Student: The target is the bacterial endoribonuclease YbeY: MPVSLVIDNRQKQVEIEQKLIMLLEKAVITSLAYEGWDPDYEVSLSFVSNKEIQNLNRTYRGKDYATDVLSFPLVDDTDGFPMGEEKLLGDVVISVEKAVEQAKEYQHSFEREMGFLMVHSLFHLMGYDHLEETEAQEMRKREEIVLTEMGLVRE

The starting design is a 76-residue minibinder: SEHERRAAYAMLRILFRIFRFKVKAAKTLKEIEEIVEEYGEMAEEEKKRPPPELYGLFELFEELMEEFVEKVLASR

Folding the sequences together gives this model.
């Protein structure tokens, strides 16, 4: 059977409840459907600490600080790690500690922050970019539609 | 389980992606050698997490690193 989301919980600082995992799986299903992608695409998600994402951010982008999320698209990755028959969209890494900090800063729930980070990452995996203002506005519109369908309202 | 196998692959895919990016950007053989050593050490740390039956993934990762370096050097 197809598996939409594969989780690797690499941290113990924040408890990851099943309801959050279900929400994030819904984010994958909803985002793929909204954008018209094959529902059989799989996404991996790693929950990490600030320290672990800081290490990845340093090695990947040359920036030695804990970011909230890193996304690694796999569509069209011809030199990549060998894959079976699975259709892989990409790998997402989220610092749960940073998400807790941001949820407090933005005054919304941890679940709302994680849902946003996941949806944002999924649009990046599907090829959206926000370097230009027009692209950023289009991406935000699509993110908001998906978040609304998931029952997560922007605050 | 199949879920556990896929989860173990995820970090190695990420590491190999970053490895390839860094090797392509490297300007000298010494830089490439340092990158290979760094990512070999990171893989050894990752090997400590999964059960032993998945250790073959790390041997595959090392083979892929060697193959990619050979490909990059041949193209220069």
């Amino acid at each position: 059977m197809p598996v939409s989301l594969v989780i690797d919980n690499r941290q113990k600082q924040v408890e990851i409840e099943q309801k959050l995992i279900m929400l994030l799986e819904k984010a994958v299903i909803t985002s793929l459907a909204y954008e018209g992608w094959d529902p059989d695409y799989e996404v991996s998600l790693s929950f990490v600490s600030n320290k672990e994402i800081q290490n990845l951010n340093r090695t990947y982008r040359g920036k030695d600080y804990a970011t909230d999320v890193l996304s690694f698209p796999l569509v069209d990755d011809t030199d990549g790690f060998p894959m079976g028959e699975e259709k892989l969209l990409g790998d997402v890494v989220i610092s749960v500690e940073k998400a807790v900090e941001q949820a407090k800063e933005y005054q919304h729930s941890f679940e709302r922050e994680m849902g946003f980070l996941m949806v944002h990452s999924l649009f990046h995996l599907m090829g959206y970019d926000h370097l230009e203002e027009t692209e950023a506005q289009e991406m935000r519109k699509r993110e908001e539609i998906v978040l609304t369908e998931m029952g997560l309202v922007r605050e | 389980s199949e879920h556990e196998r896929r989860a173990a692959y995820a970090m190695l895919r990420i590491l190999f992606r970053i490895f390839r990016f860094k090797v392509k950007a490297a300007k000298t053989l010494k830089e490439i050698e340092e990158i290979v050593e760094e990512y070999g050490e990171m893989a050894e740390e990752e090997k400590k997490r999964p059960p032993p039956e998945l250790y073959g993934l790390f041997e595959l990762f090392e083979e892929l690193m060697e193959e990619f370096v050979e490909k990059v050097l041949a193209s220069r």

How does it sit?

Tutor: The structures, and every verdict on a mutation's effect on binding, come from computation rather than measurement. Binder helix 1 crosses the target's strands, reaching Phe72 and Asp91, and meets a target helix at Thr59 and Tyr60. Helix 2 pairs charges with target Asp8 and Arg10, while helices 1 and 3 share the target loop around Phe81. This is our first incumbent, the design each mutant is made from and compared with.

Student: What about A10Y with R49E? Binder Ala10 grazes target Ser44 and Asp91, and Arg49 forms a salt bridge to target Asp8.

Tutor: The mutant comes out far behind in the prediction. No reliable pose emerges, so contacts cannot explain why.

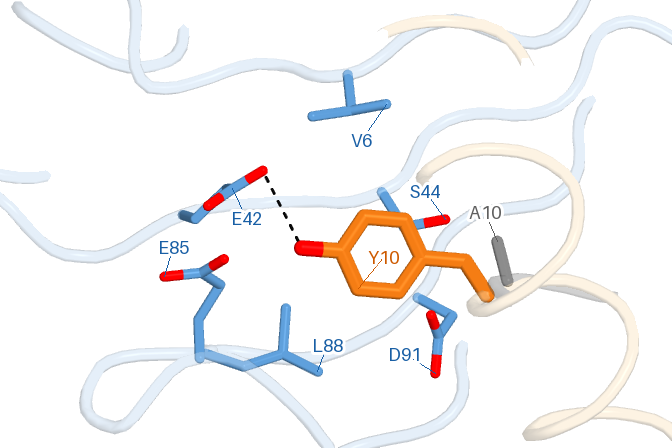
A10Y near target Ser44 and Asp91, with the old side chain gray, the new one orange and target residues blue. Only one of the repeated predictions is pictured each time, with dashes for its possible hydrogen bonds; only those that persist from model to model count as bonds in the text.

Student: And E46R with L60F? Glu46 pairs with target Arg10, and Leu60 rests on target Phe81 and Pro82.

Tutor: The predicted effect is strongly negative. Phe60 keeps both contacts, but binder positions 46 and 49 lose their salt bridges. Repulsion between the new arginine and target Arg10 may contribute.

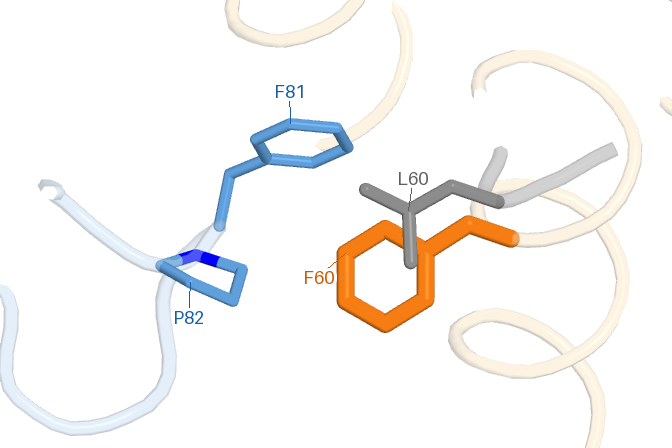
L60F beside target Phe81 and Pro82.

Student: R6K and R13K? Arg6 bridges to target Glu42 and Glu86, Arg13 to target Asp91.

Tutor: This is expected to be a weaker binder. Lys13 retains its partners, while Lys6 loses target Glu86, perhaps because lysine spans two acids less easily.

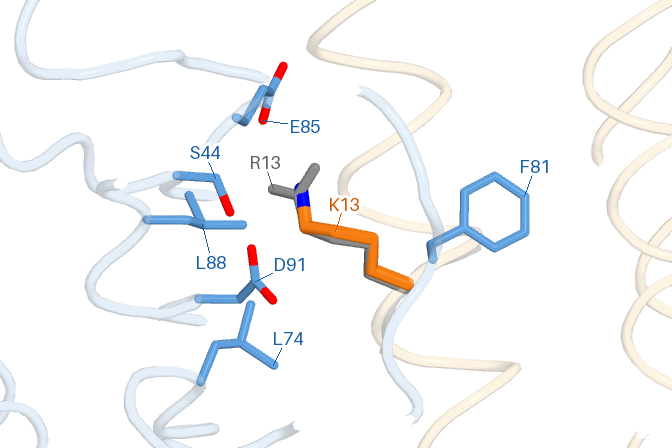
R13K among target Leu74, Phe81, Leu88 and Asp91.

Student: M11E with E46Q? Met11 lies against target Arg10 and Leu56, and Glu46 pairs with that arginine.

Tutor: They are predicted to destabilize the complex. Glu11 takes over the bridge to target Arg10 but sits near target Asp8, which loses binder Arg49. Repulsion and lost packing are plausible causes.

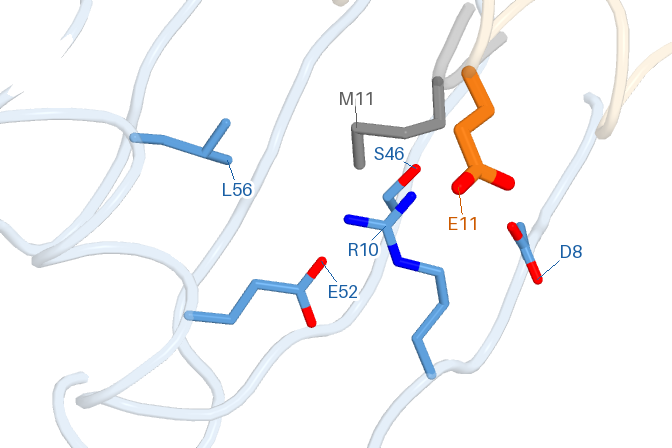
M11E near target Asp8, Arg10 and Leu56.

Student: A10Q plus I18W? Ala10 skims target Ser44, and Ile18 nestles against target Thr59, Tyr60 and Phe72.

Tutor: That pair is predicted to be very damaging. Gln10 hydrogen-bonds to target Ser44 and Ser46, but Trp18 holds only target Phe72. Either replacement may be too bulky.

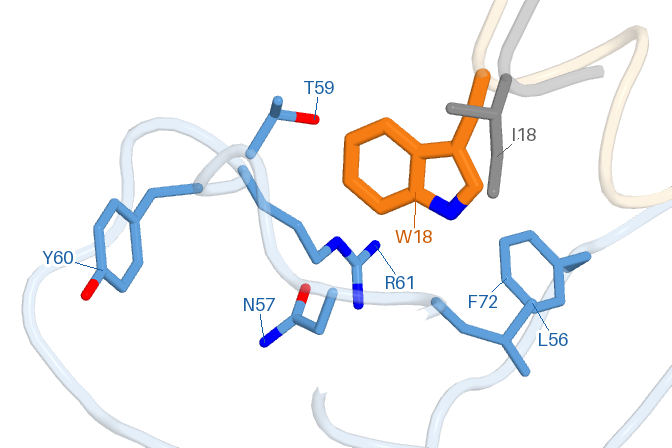
I18W beside target Thr59, Tyr60 and Phe72.

Student: What does A10H do alone, given alanine's faint contact with target Ser44 and Asp91?

Tutor: It comes out behind in the prediction. His10 reaches target Val6, Ser44 and Leu88 and hydrogen-bonds to target Glu42, yet binder Arg13 leaves target Leu74. Filling this space probably disturbs neighbouring packing.

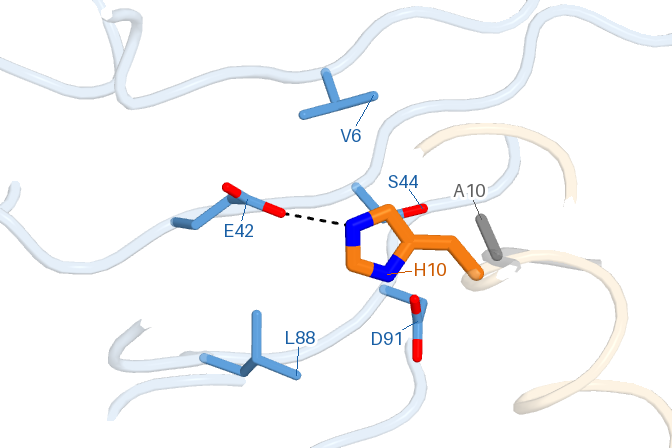
A10H among target Val6, Glu42, Ser44 and Leu88.

Student: And A10H with R49A, changing both that alanine and the partner of target Asp8?

Tutor: Here the predicted effect is strongly negative. His10 sits as before, Ala49 makes no lasting contact, and binder Ile14 slips off target Phe72. Removing Arg49 seems to add harm, at least alongside histidine.

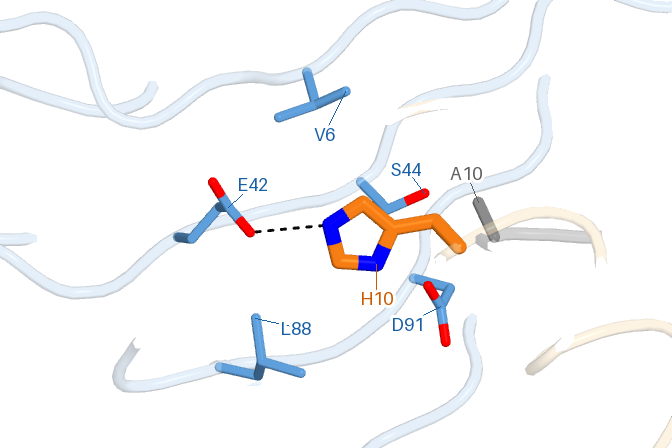
A10H in the double mutant, near target Glu42 and Ser44.

Student: I14L? Ile14 presses on target Phe72 and Asp91.

Tutor: It is predicted to destabilize the complex severely. There is no trustworthy pose to inspect, but since the two residues are isomers, isoleucine's shape presumably matters.

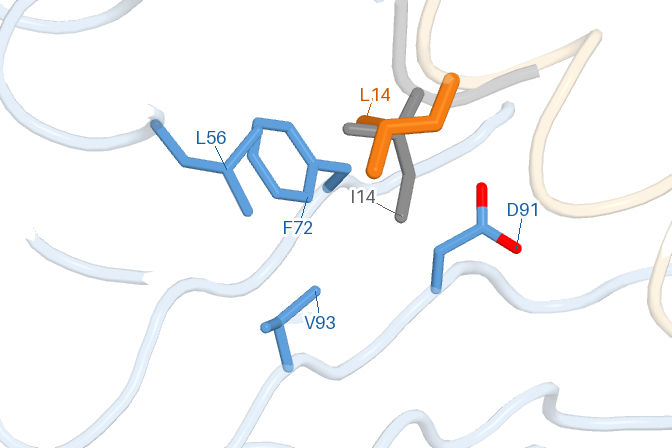
I14L near target Phe72 and Asp91.

Student: F16V with R49N? Phe16 covers target Gly80 and Phe81, and Arg49 meets target Asp8 and Arg10.

Tutor: The pair is predicted to be tolerated, and the incumbent stays. Val16 keeps target Phe81 and Asn49 disengages, while binder Arg17 gains target Leu74 and Phe81, possibly compensating. So Arg49 appears dispensable in some settings.

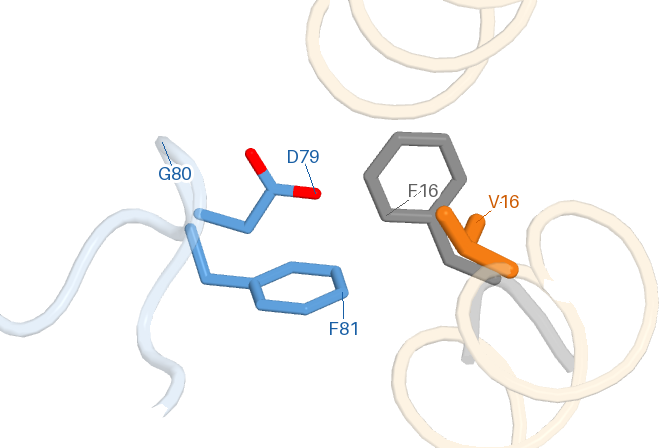
F16V beside target Gly80 and Phe81.

Student: R17Y? Arg17 touches target Phe72, hydrogen-bonds to the target's Pro73 backbone and bridges to its Asp77.

Tutor: This mutant comes out far ahead in the prediction and becomes the incumbent. Tyr17 lies against target Tyr60, Phe72 and Pro73, and binder Phe21 also reaches that tyrosine. This aromatic patch apparently suits a ring well enough to outweigh the lost polar bonds.

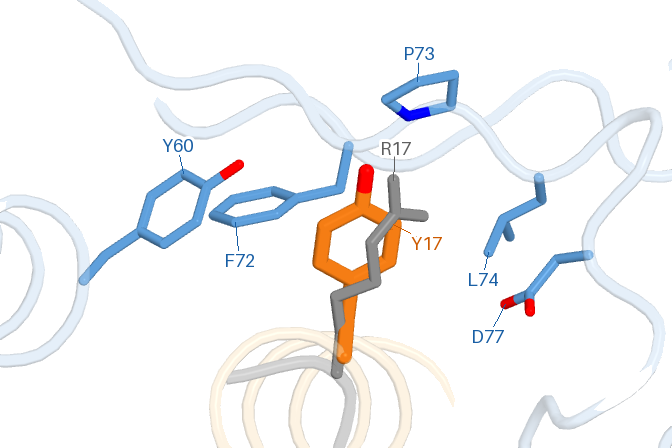
R17Y among target Tyr60, Phe72, Pro73 and Asp77.

Student: With Tyr17 in place, what about F16D and F68L? Phe16 contacts target Gly80 and Phe81, and Phe68 target Asp79.

Tutor: That is expected to be a much weaker binder. Asp16 only brushes target Phe81, and Leu68 has no stable partner. An acid probably fits poorly beside the loop's ring and negative charges.

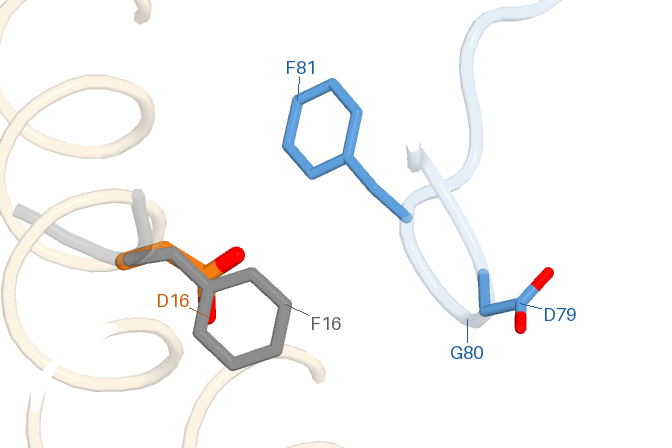
F16D near target Asp79, Gly80 and Phe81.

Student: And F68V alone, at that contact with target Asp79?

Tutor: It is predicted to be damaging. Val68 falls short of the target, and binder Tyr9 and Leu12 lose target Phe81, suggesting that the large ring helps position the loop.

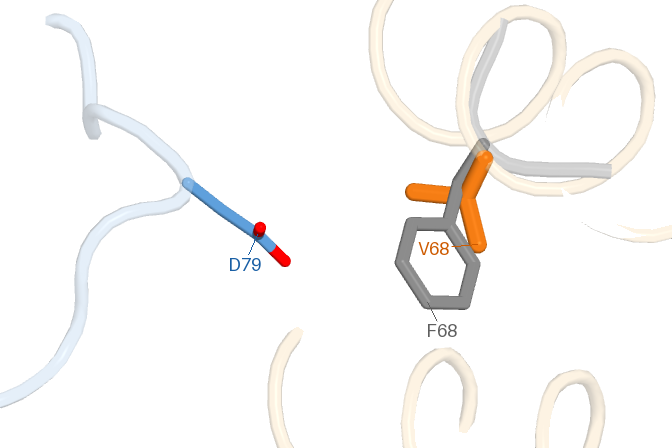
F68V beside target Asp79.

Student: L64A? Leu64 leans on target Phe81 and Pro82.

Tutor: It comes out level in the prediction and isn't kept. Ala64 still touches target Phe81, and binder Arg20 gains a hydrogen bond to the target's Asp79 backbone, which may offset the lost packing.

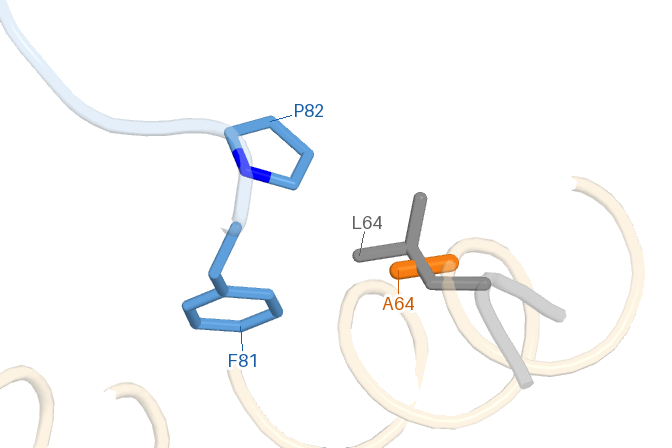
L64A near target Phe81 and Pro82.

Student: Y9E with L64Y? Tyr9 touches target Phe81 and Met83, on the loop that binder Leu64 also contacts.

Tutor: Together they are predicted to be advantageous, and both join Tyr17 in the incumbent. Glu9 has no consistent contact, and Tyr64 rests on target Pro82. Elsewhere, binder Phe19 gains target Thr59 and binder Lys24 bridges to target Asp79. The benefit may come from altered seating, and neither mutation can be credited alone.

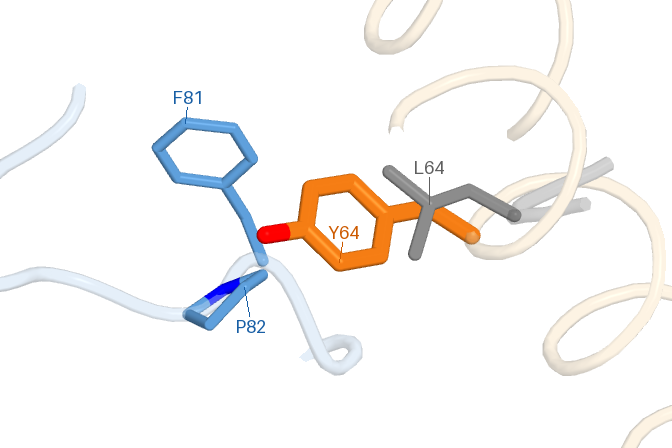
L64Y beside target Phe81 and Pro82.

Student: Y17W and I18L? Both old residues touch target Tyr60 and Phe72, with Tyr17 adding target Pro73 and Ile18 target Thr59.

Tutor: The predicted effect is negative. Leu18 keeps its partners, but Trp17 loses target Pro73, and binder Phe19 and Phe21 leave the target helix. The new shapes may fit less snugly.

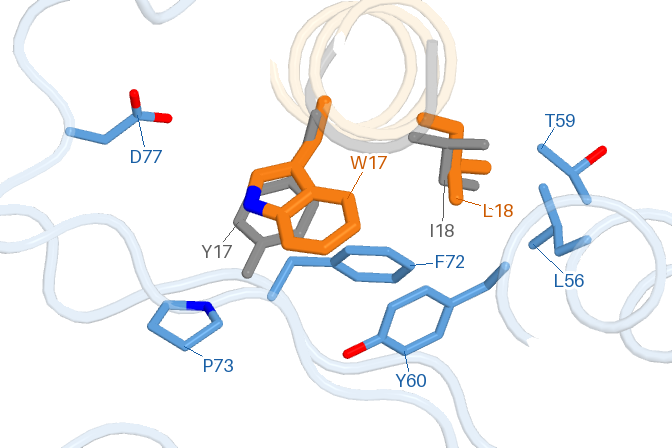
Y17W and I18L among target Thr59, Tyr60, Phe72 and Pro73.

Student: Y17F with F19V? Tyr17 occupies that aromatic patch, and Phe19 meets target Thr59.

Tutor: This one falls behind in the prediction. Phe17 preserves the ring's contacts, while Val19 loses touch with the target. The missing hydroxyl, the smaller residue at 19, or both could be responsible.

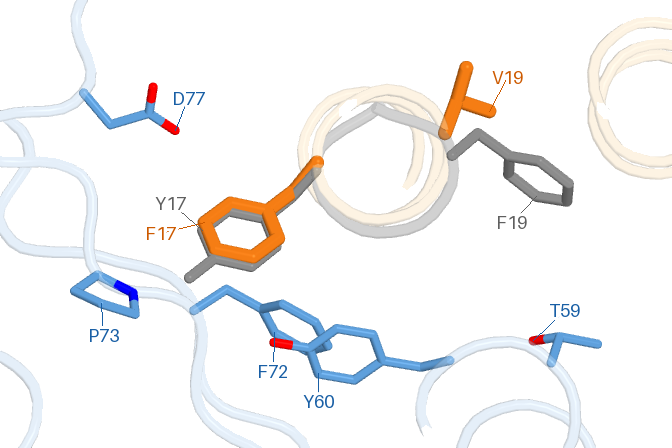
Y17F and F19V near target Thr59, Tyr60 and Phe72.

Student: Y39L? Tyr39, on helix 2, has no regular target contact.

Tutor: The predicted effect is neutral, so the incumbent stands. Leu39 just grazes target Thr59, and the position is probably peripheral.

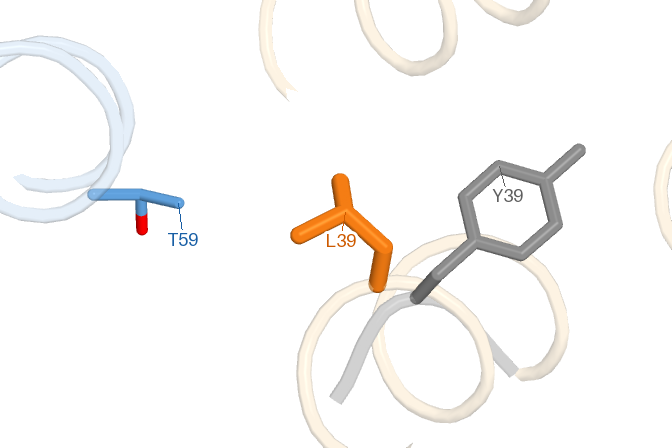
Y39L near target Thr59.

Student: F16Y? Phe16 now sits against target Phe81.

Tutor: It is predicted to destabilize the complex. Tyr16 touches both target Gly80 and Phe81, so local contacts don't explain the result, although binder Phe19 does lose target Thr59.

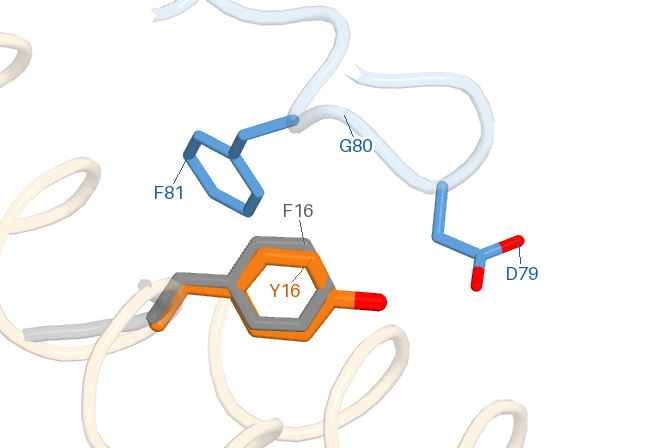
F16Y beside target Asp79, Gly80 and Phe81.

Student: R6Y with Y64I? Arg6 lies on target Val6 and bridges to target Glu42, and Tyr64 touches target Pro82.

Tutor: The mutant is expected to be a weaker binder. Ile64 contacts target Phe81 and Pro82, while Tyr6 keeps target Val6 without the salt bridge. The lost charge pair is a plausible cause, though it isn't isolated.

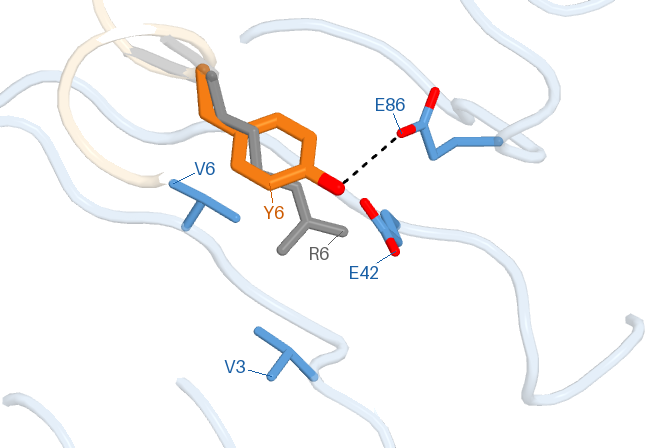
R6Y near target Val6, Glu42 and Glu86.

Student: Which design is best overall?

Tutor: The one carrying Y9E, R17Y and L64Y, which comes out far ahead of the start in the prediction, with a confidently modelled interface: SEHERRAAEAMLRILFYIFRFKVKAAKTLKEIEEIVEEYGEMAEEEKKRPPPELYGLFELFEEYMEEFVEKVLASR

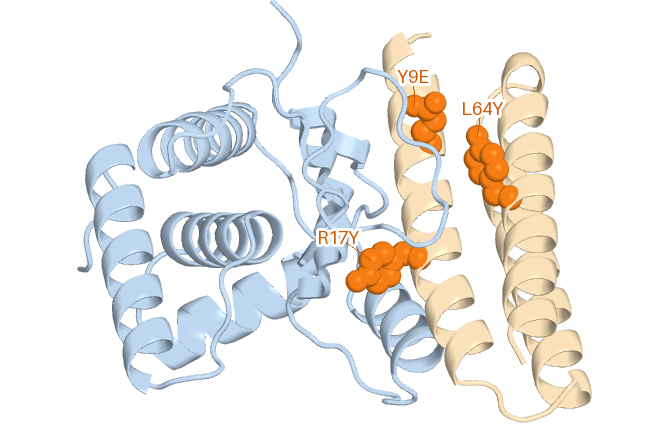
The final complex, with the target pale blue, the binder pale orange and the side chains changed by Y9E, R17Y and L64Y as orange spheres.

Student: So what does this target want from a binder?

Tutor: The predictions favor a helix presenting Ile14, Tyr17 and Ile18 to the patch around target Tyr60 and Phe72, with tyrosine at 17 giving the clearest gain. They also favor complementary charges: binder Arg6, Arg13 and Glu46 facing target Glu42, Asp91 and Arg10 respectively, though that evidence comes from double mutants. Along the target's Phe81 loop, they prefer binder Phe68, a nonpolar residue at 16, and Glu9 combined with Tyr64.

They disfavor enlarging binder Ala10, changing the branching at 14, putting an acid or hydroxyl at 16, and shrinking 68. Extra contacts alone are a poor guide, since a larger side chain can gain partners while its neighbours lose theirs.